The target is a PqqD family protein from Knoellia.

Target sequence: MKVQRRQDQVVDWLSRDGETIVLARRSIVRLSDVGAAVFALTERPVDIEDLARGLEAEFGPPGSGSALAATTDAVTELVRHGVVRRSE

Starting nanobody, numbered sequentially rather than by an antibody scheme: QVQLQESGGGLVQAGGSLRLSCAASGRTSSINVVGWFRQAPGKEREFVAAVFWSNGITYNADSVKGRFTISRDNAKNTVSLQMNSLKPEDTAVYYCAALLKGSSTDSTVDYWGQGTQVTVSS

Co-folded model of the target and the binder:
């Protein structure tokens, strides 16, 4: 499974004061620090296991569950907001 | 809580101008971004313009560049959309939208106004 930024929907973004704001064609999305890292790491398609390793390196292990499970949850939220998509 | 109230909509002939205003009230110190979206009948809502509170940078959708200008009133909690050279294609309900400064979660627009109708006749 790969994850990539929805380049067809993203107009622009701005990172300031510890927040990333994405301007999308149909909404404005505020990203958490984890969401912003997913956004930054997915300019090109990336395997979800590689993404999970990148997030764990930046944020440390999650408080519960696996890094892959936490990454999958974060990706699911960004897919729901139209910021990234999954591909096979 | 933040409340948004749009005003300034109406009927105008093609080539004309309108100025929309969005008044914010309540806990407005938490606002990070204010934007305008529009929705024409039978179409999905679309981004029109936005202004960032922290640095005053503005963005316009390609379809309105050169014709619409978003601005923030320094003394008031208001945002305006100056709409010039209006076309029938600009006919829509225009919504003000506010995104607040962060929590730890991802989110989309926190507050929407009720909308104001803009009708551009040929």
């Amino acid at each position: 499974m790969k994850v990539q930024r929805r380049q067809d929907q993203v107009v622009d973004w701005l990172s300031r004061d510890g927040e990333t704001i994405v301007l999308a064609r149909r909404s404005i999305v505020r990203l958490s620090d984890v969401g912003a890292a997913v956004f930054a790491l997915t300019e090109r398609p990336v395997d979800i296991e590689d993404l999970a390793r990148g997030l764990e390196a930046e944020f440390g292990p999650p408080g519960s569950g696996s890094a892959l499970a936490a990454t999958t949850d974060a990706v699911t939220e960004l897919v729901r907001h139209g910021v990234v998509r999954r591909s096979e | 809580q933040v409340q948004l109230q749009e005003s300034g909509g109406g009927l105008v002939q093609a080539g004309g101008s309108l100025r929309l205003s969005c008044a914010a009230s309540g806990r407005t110190s938490s606002i990070n971004v204010v934007g305008w979206f529009r929705q024409a009948p039978g179409k999905e809502r679309e981004f029109v313009a936005a202004v960032f509170w922290s640095n005053g940078i503005t963005y316009n959708a390609d379809s309105v560049k050169g014709r619409f200008t978003i601005s923030r009133d320094n003394a008031k909690n208001t945002v305006s959309l100056q709409m010039n050279s209006l076309k029938p294609e600009d006919t829509a309900v225009y919504y003000c939208a506010a995104l607040l400064k962060g929590s730890s979660t991802d989110s989309t627009v926190d507050y929407w106004g009720q909308g104001t109708q803009v009708t551009v006749s040929s």

Nothing here is measured: every structure and every effect on binding is a computed prediction.

## Variant 1

The starting design is the first baseline. Its Tyr59, in CDR2, hydrogen-bonds to target Asp12 and rests against Asp12 and Leu23. What happens to predicted binding with Tyr59→His?

Prediction: It improves, and this variant becomes the baseline. Histidine makes the same contacts with a smaller ring, so the contacts alone do not explain the gain.

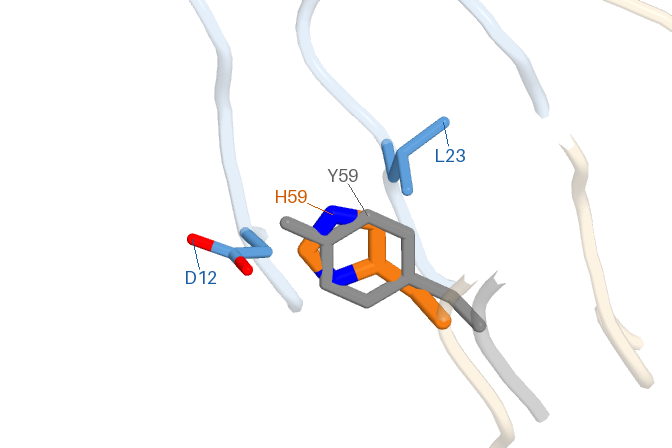
Tyr59→His, with the old side chain in gray, the new one in orange, and target Asp12 and Leu23 in blue. Each close-up shows one of several predicted models, with close polar atoms joined by dashes; the text counts only contacts that most of the models share.

## Variant 2

Binder His59 hydrogen-bonds to target Asp12, while Val109 in CDR3 pairs backbone to backbone with target Ile28. Would you expect His59→Tyr + Val109→Ile to improve, impair or maintain binding?

Prediction: It likely impairs binding, so the baseline stands. Ile109 keeps the backbone pairing, but Tyr59 now lies against target Leu14 and Leu23 without bonding to Asp12. The reversal at 59 could account for the loss, though the effect of Ile109 is not isolated.

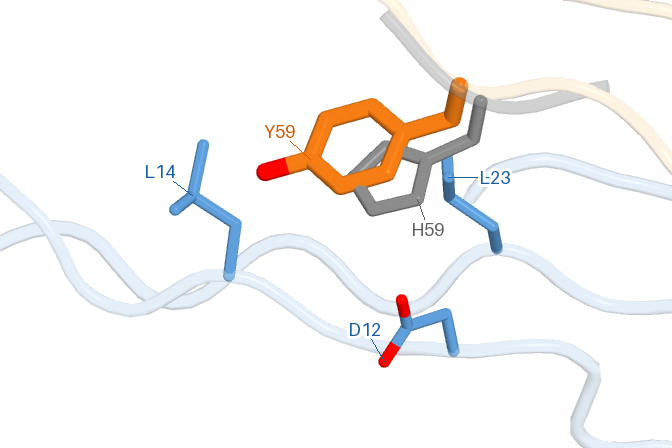
His59→Tyr beside target Asp12, Leu14 and Leu23.

## Variant 3

In CDR2, Phe52 covers target Leu14, Ile21 and Leu23, and Ser54 grazes target Arg16. Relative to the baseline, is Phe52→Arg + Ser54→Asn modelled as a tighter or a looser binder?

Prediction: Looser, and the pair is dropped. Arg52 only skims target Leu14, Arg16 and Ile21, Asn54 finds no steady partner, and binder Val33 loses contact with target Ile21. A plausible cause is trading hydrophobic cover for a positive charge near Arg16, though Asn54 may contribute.

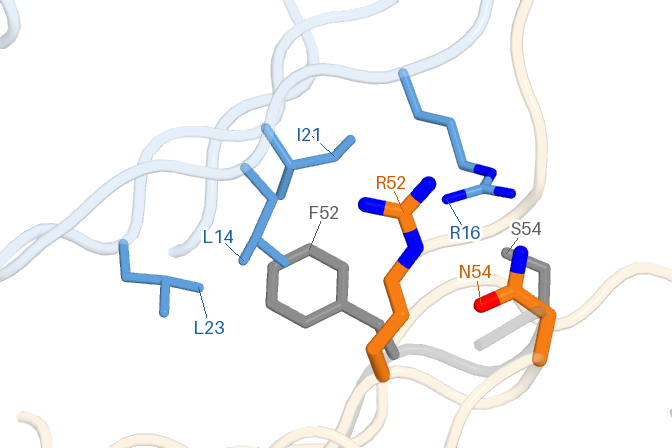
Phe52→Arg + Ser54→Asn with target Leu14, Arg16, Ile21 and Leu23.

## Variant 4

Thr108 in CDR3 hydrogen-bonds to the backbone of target Ile28. If the binder carried Thr108→Asp, would its computed binding get stronger?

Prediction: Yes, it would, and Asp108 joins the baseline. The aspartate gives up the Ile28 bond to lie against target His81 and hydrogen-bond to it. A carboxylate is a good acceptor for a histidine ring's NH, which may make this the better pairing.

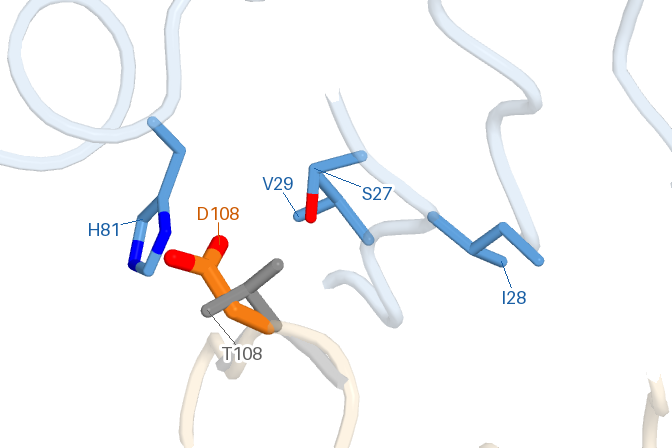
Thr108→Asp among target Ser27, Ile28, Val29 and His81.

## Variant 5

Thr105 in CDR3 makes only glancing contact with target Arg30 and Ser32. Is predicted binding lost with Thr105→Ser?

Prediction: No, it is preserved, and the baseline keeps threonine. The Ser105 backbone hydrogen-bonds to target Arg30, while binder Asn55 slips off target Arg16. The missing methyl group probably contributes little.

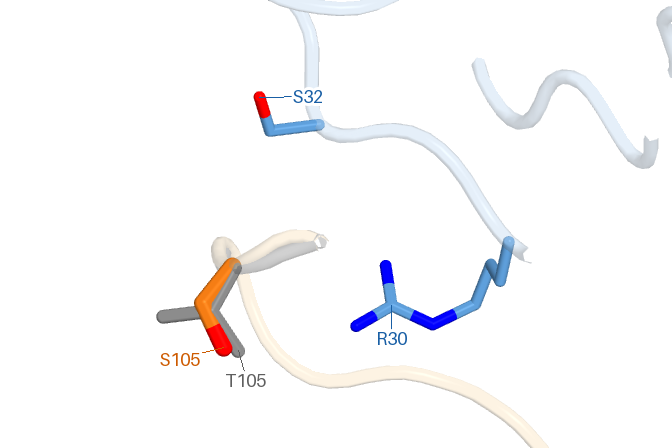
Thr105→Ser near target Arg30 and Ser32.

## Variant 6

Ser107 in CDR3 holds target Arg30 through both a backbone-to-backbone hydrogen bond and its hydroxyl. What happens to modelled binding if we go with Ser107→Ile?

Prediction: Binding gets weaker, so serine stays. Isoleucine keeps the backbone bond but replaces the hydroxyl's bond with nonpolar contact, and binder Asp106 now touches target Leu78. A bulky, branched side chain may fit poorly where the two backbones run so close.

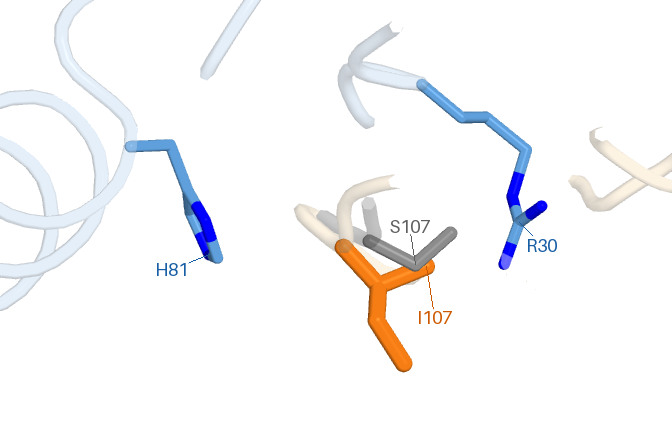
Ser107→Ile with target Arg30 and His81.

## Variant 7

Binder Thr105 still sits at the fringe of target Arg30 and Ser32. By your estimate, does Thr105→Val improve, impair or maintain binding?

Prediction: It likely maintains binding, and the baseline is unchanged. Valine has threonine's shape without the hydroxyl and brushes the same residues. Together with the serine result, this suggests that neither branch of the threonine matters much.

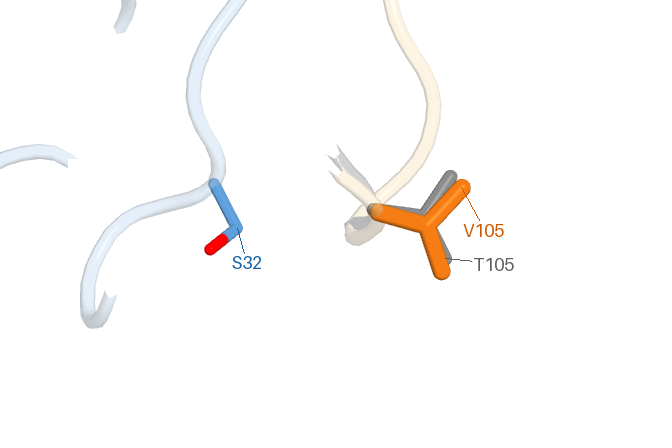
Thr105→Val next to target Ser32.

## Variant 8

In CDR3, Ser104 lightly touches target Ser32, and Ser107 bonds to target Arg30 through backbone and side chain. Is Ser104→Gly + Ser107→Gly expected to bind more tightly or more loosely than the baseline?

Prediction: More tightly, and both glycines are carried forward. Gly104 remains peripheral and Gly107 keeps the backbone bond. The backbone of binder Thr105 gains a bond to target Arg30, while binder Asn55 loses its packing against target Arg16. Glycine's conformational freedom may let the loop settle around Arg30, but neither mutation can be credited alone.

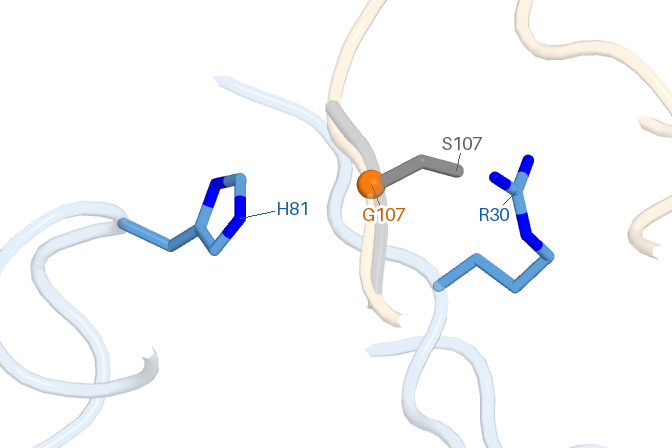
Ser107→Gly with target Arg30 and His81.

## Variant 9

Asp106 in CDR3 hydrogen-bonds to the backbone and side chain of target Ser32, while lying against the similarly charged Glu77. If the binder carried Asp106→Glu, would predicted binding strengthen?

Prediction: No, it would stay about the same, and aspartate remains. Glu106 trades the hydrogen bonds for packing against target Leu31 and Ser32, still near Glu77. The backbone of binder Ser103 gains a bond to target Glu19, and binder Asp108 loses its bond to target His81. These changes may roughly cancel.

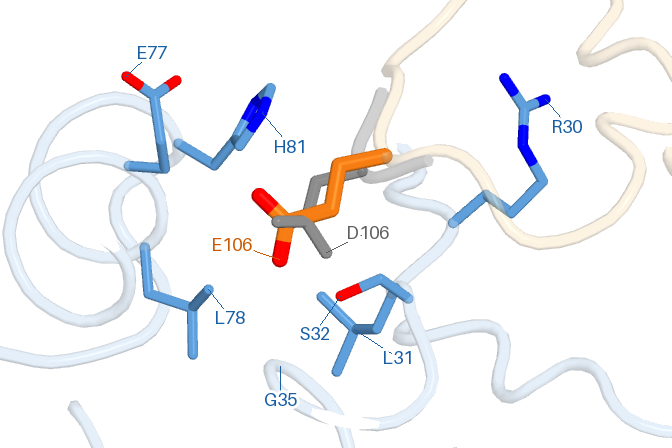
Asp106→Glu with target Leu31, Ser32, Glu77, His81 and their neighbors.

## Variant 10

Binder Ser54 hydrogen-bonds to target Arg16 in the current baseline. Does Ser54→Glu cost any computed binding?

Prediction: No, binding is about the same, and the baseline stands. Glutamate could in principle pair with the arginine, but it makes no lasting contact with the target. The serine's bond therefore seems dispensable.

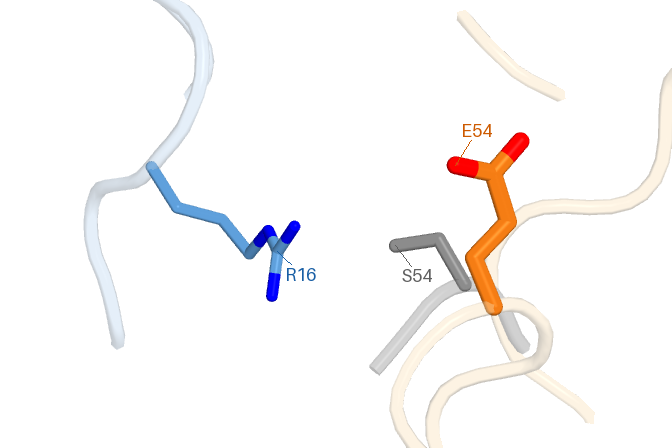
Ser54→Glu near target Arg16.

## Variant 11

In CDR3, the Gly102 backbone hydrogen-bonds to target Glu19, while Asp108 touches target Val29 and bonds to His81. What happens to predicted binding with Gly102→Asp + Asp108→Asn?

Prediction: It weakens, and neither mutation is kept. Asp102 leaves Glu19 for a salt bridge and a backbone hydrogen bond with target Arg30. Asn108 still bonds to His81 but loses Val29. The cost could come from lost flexibility at 102 or lost charge at 108, and the new salt bridge does not cover it.

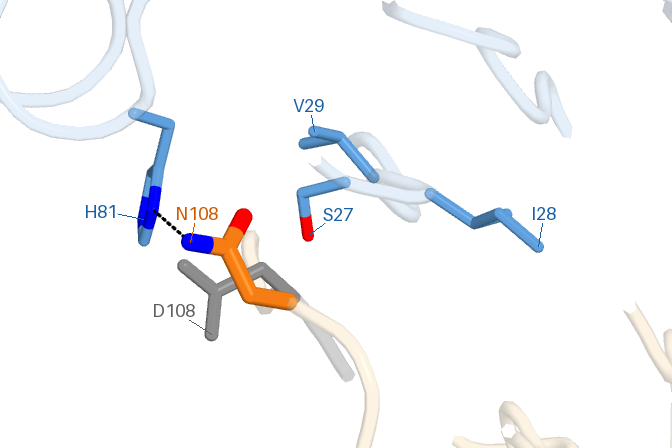
Asp108→Asn among target Ser27, Ile28, Val29 and His81.

## Variant 12

Binder Phe52 lies on target Leu14 and Ile21. Would you estimate that Phe52→Tyr improves, impairs or maintains binding?

Prediction: It likely maintains binding, and phenylalanine stays. The tyrosine ring covers the same hydrophobic residues, and its hydroxyl finds no target partner, so it appears to add nothing.

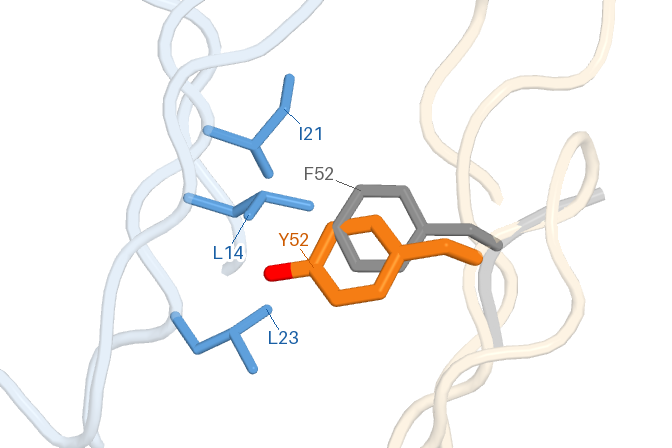
Phe52→Tyr with target Leu14, Ile21 and Leu23.

## Variant 13

Leu99 in CDR3 nestles among target Ile21, Ile28 and Arg30. Relative to the baseline, is Leu99→Tyr predicted to be a tighter or a looser binder?

Prediction: Far looser, so leucine is retained. Tyr99 touches Ile28 and hydrogen-bonds to its backbone, but loses Ile21 and Arg30. Binder Phe47, Leu100 and Asp108 also lose contacts with target Val11, Arg30 and His81, respectively, although binder Ser54 and Asp106 gain some packing. The ring is probably too large for this spot and shifts the wider interface.

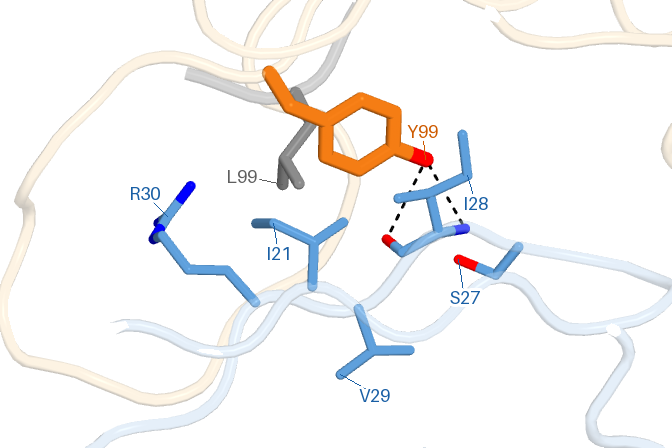
Leu99→Tyr with target Ile21 and Ser27 through Arg30.

## Variant 14

Binder Gly107 meets target Arg30 through a hydrogen bond between backbones. With Gly107→Val, would modelled binding get stronger?

Prediction: No, it would weaken instead, and glycine stays. Valine keeps the bond and leans on Arg30, while binder Gly102 gains a backbone bond to Arg30 and binder Asp106 reaches target Leu31. The added contacts do not explain the loss, but as with isoleucine, branching close to the backbone may strain the loop.

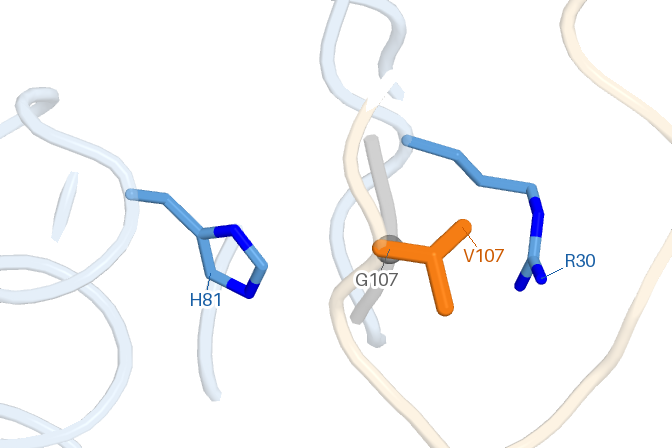
Gly107→Val with target Arg30 and His81.

## Variant 15

Asn55 in CDR2 scarcely reaches target Arg16, and binder Asp106 hydrogen-bonds to target Ser32 beside Glu77. Is predicted binding lost with Asn55→Asp + Asp106→Arg?

Prediction: Yes, it declines sharply, and the pair is discarded. Both new residues form salt bridges, Asp55 with target Arg16 and Arg106 with target Glu77, while the Ser32 bonds disappear. Glu106 gives up those bonds without penalty, so their loss is an incomplete explanation. Arginine's bulk or the cost of stripping water from the charges may matter, but neither mutation is isolated.

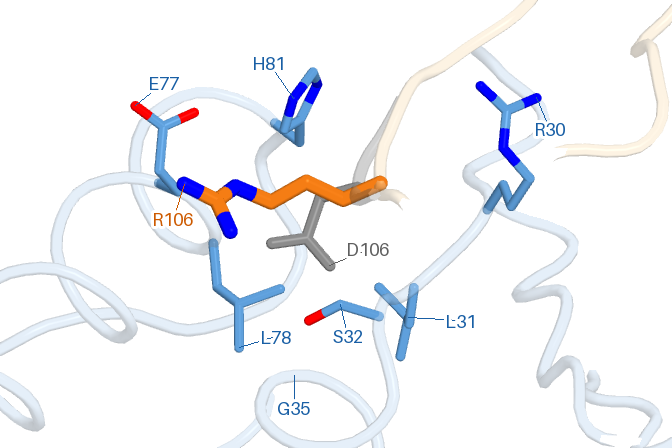
Asp106→Arg with target Ser32, Glu77 and surrounding residues.

## Variant 16

The binder's Gly35, in CDR1, is just within reach of target Ile28. What happens to computed binding if we go with Gly35→Ser?

Prediction: Binding gets weaker, and the baseline holds. Serine touches Ile28 just as faintly, so the contacts offer no explanation. Even a small side chain might crowd neighboring binder residues.

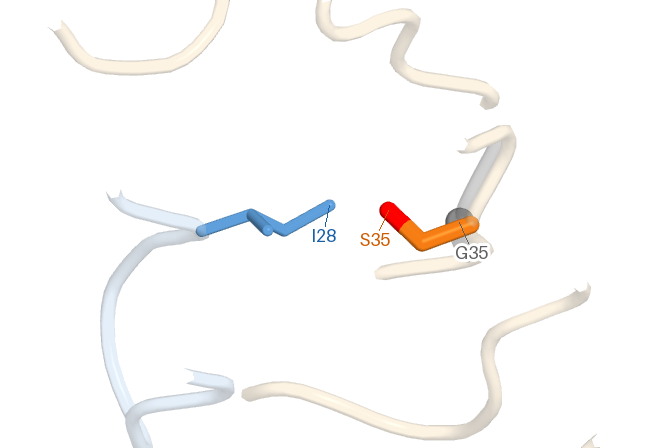
Binder Gly35→Ser near target Ile28.

## Variant 17

Binder His59 hydrogen-bonds to target Asp12 and sits against Asp12 and Leu23. Would you expect His59→Lys to improve, impair or maintain binding?

Prediction: It likely improves binding, and Lys59 enters the baseline. Lysine keeps the packing and forms a salt bridge with Asp12, while binder Ile57 gains contact with target Leu14. Its advantage over histidine and tyrosine is probably a full positive charge on a chain that can still lie along Leu23.

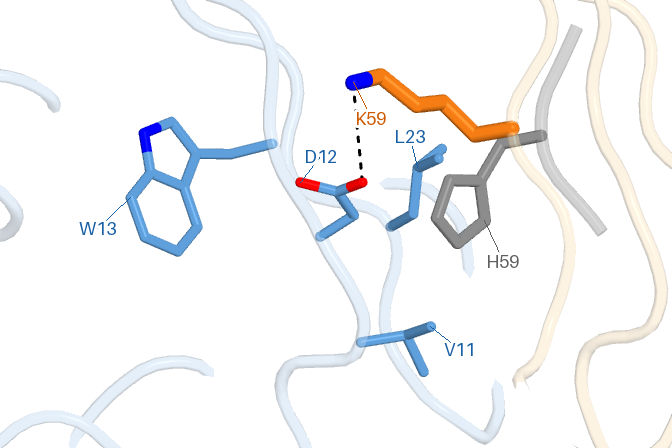
His59→Lys with target Val11, Asp12, Trp13 and Leu23.

## Variant 18

Binder Asn55 has only marginal contact with target Arg16. Compared with the baseline, is Asn55→Thr modelled as tighter or looser?

Prediction: Neither; affinity about matches the baseline, which keeps asparagine. Threonine has no stable target contact, and there seems to be little here to lose.

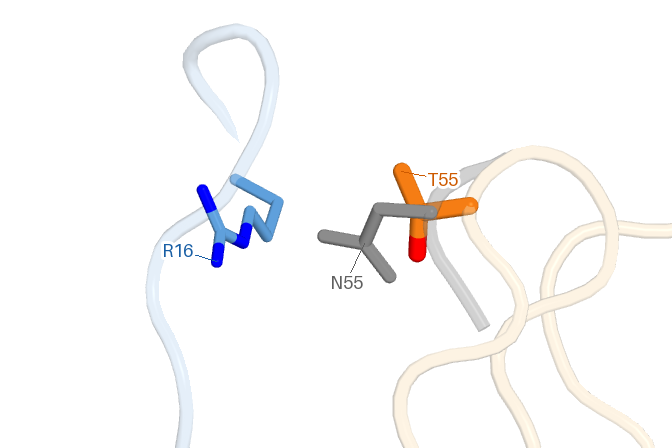
Asn55→Thr near target Arg16.

## Variant 19

Binder Phe52 covers target Leu14 and Ile21, and binder Asp106 hydrogen-bonds to target Ser32. If the binder carried Phe52→Glu + Asp106→Glu, would predicted binding get stronger?

Prediction: No, it would stay about the same, and the pair is not adopted. Glu52 leaves the hydrophobic patch for a salt bridge with target Arg16, and binder Lys59 replaces Ile57 against target Leu14. Glu106 loses the Ser32 bonds and touches target His81, which no longer bonds to binder Asp108. Since Asp106→Glu alone is neutral on an earlier baseline, the salt bridge may make up for the lost ring.

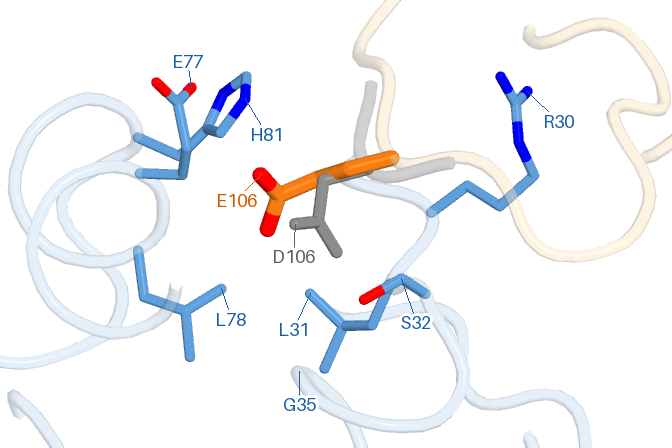
Asp106→Glu with target Ser32, Glu77, His81 and nearby residues.

## The final design and what the target favors

The best design is variant 17, which carries Tyr59→Lys + Ser104→Gly + Ser107→Gly + Thr108→Asp. It is predicted to bind far better than the starting nanobody, with a confidently modelled interface.

Final sequence: QVQLQESGGGLVQAGGSLRLSCAASGRTSSINVVGWFRQAPGKEREFVAAVFWSNGITKNADSVKGRFTISRDNAKNTVSLQMNSLKPEDTAVYYCAALLKGSGTDGDVDYWGQGTQVTVSS

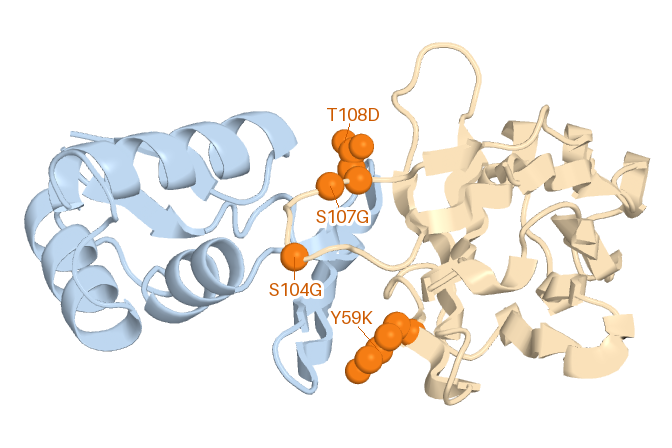
The final complex, with the target in pale blue, the binder in pale orange and side chains that differ from the start as orange spheres.

The predictions favor a CDR3 that runs closely along the target strand from Ile28 to Arg30, held by backbone bonds from binder positions 107 and 109. They prefer leucine at 99, glycines at 104 and 107 taken together, and aspartate at 108 facing target His81. Either acidic residue serves at 106, despite the nearby target Glu77.

In CDR2, they favor lysine at 59 opposite target Asp12. Position 52 suits an aromatic ring over target Leu14 and Ile21, although glutamate reaching Arg16 appears to be an alternative. Binder positions 54, 55 and 105 are indifferent to the single mutations tried. Framework residues Phe37, Glu44, Arg45 and Phe47 hold the target around Arg25 and Arg26, and CDR1 residues Asn32 and Val33 meet target Glu19 and Ile21, but no variant tests them.

The predictions argue against a large ring at binder position 99, branched side chains at 107 and serine in place of glycine at 35. Arginine at 52 or 106 is also suspect, though each appears only alongside another mutation. A new salt bridge does not guarantee a predicted gain: the one that accompanies an improvement, at 59, also preserves the packing already there.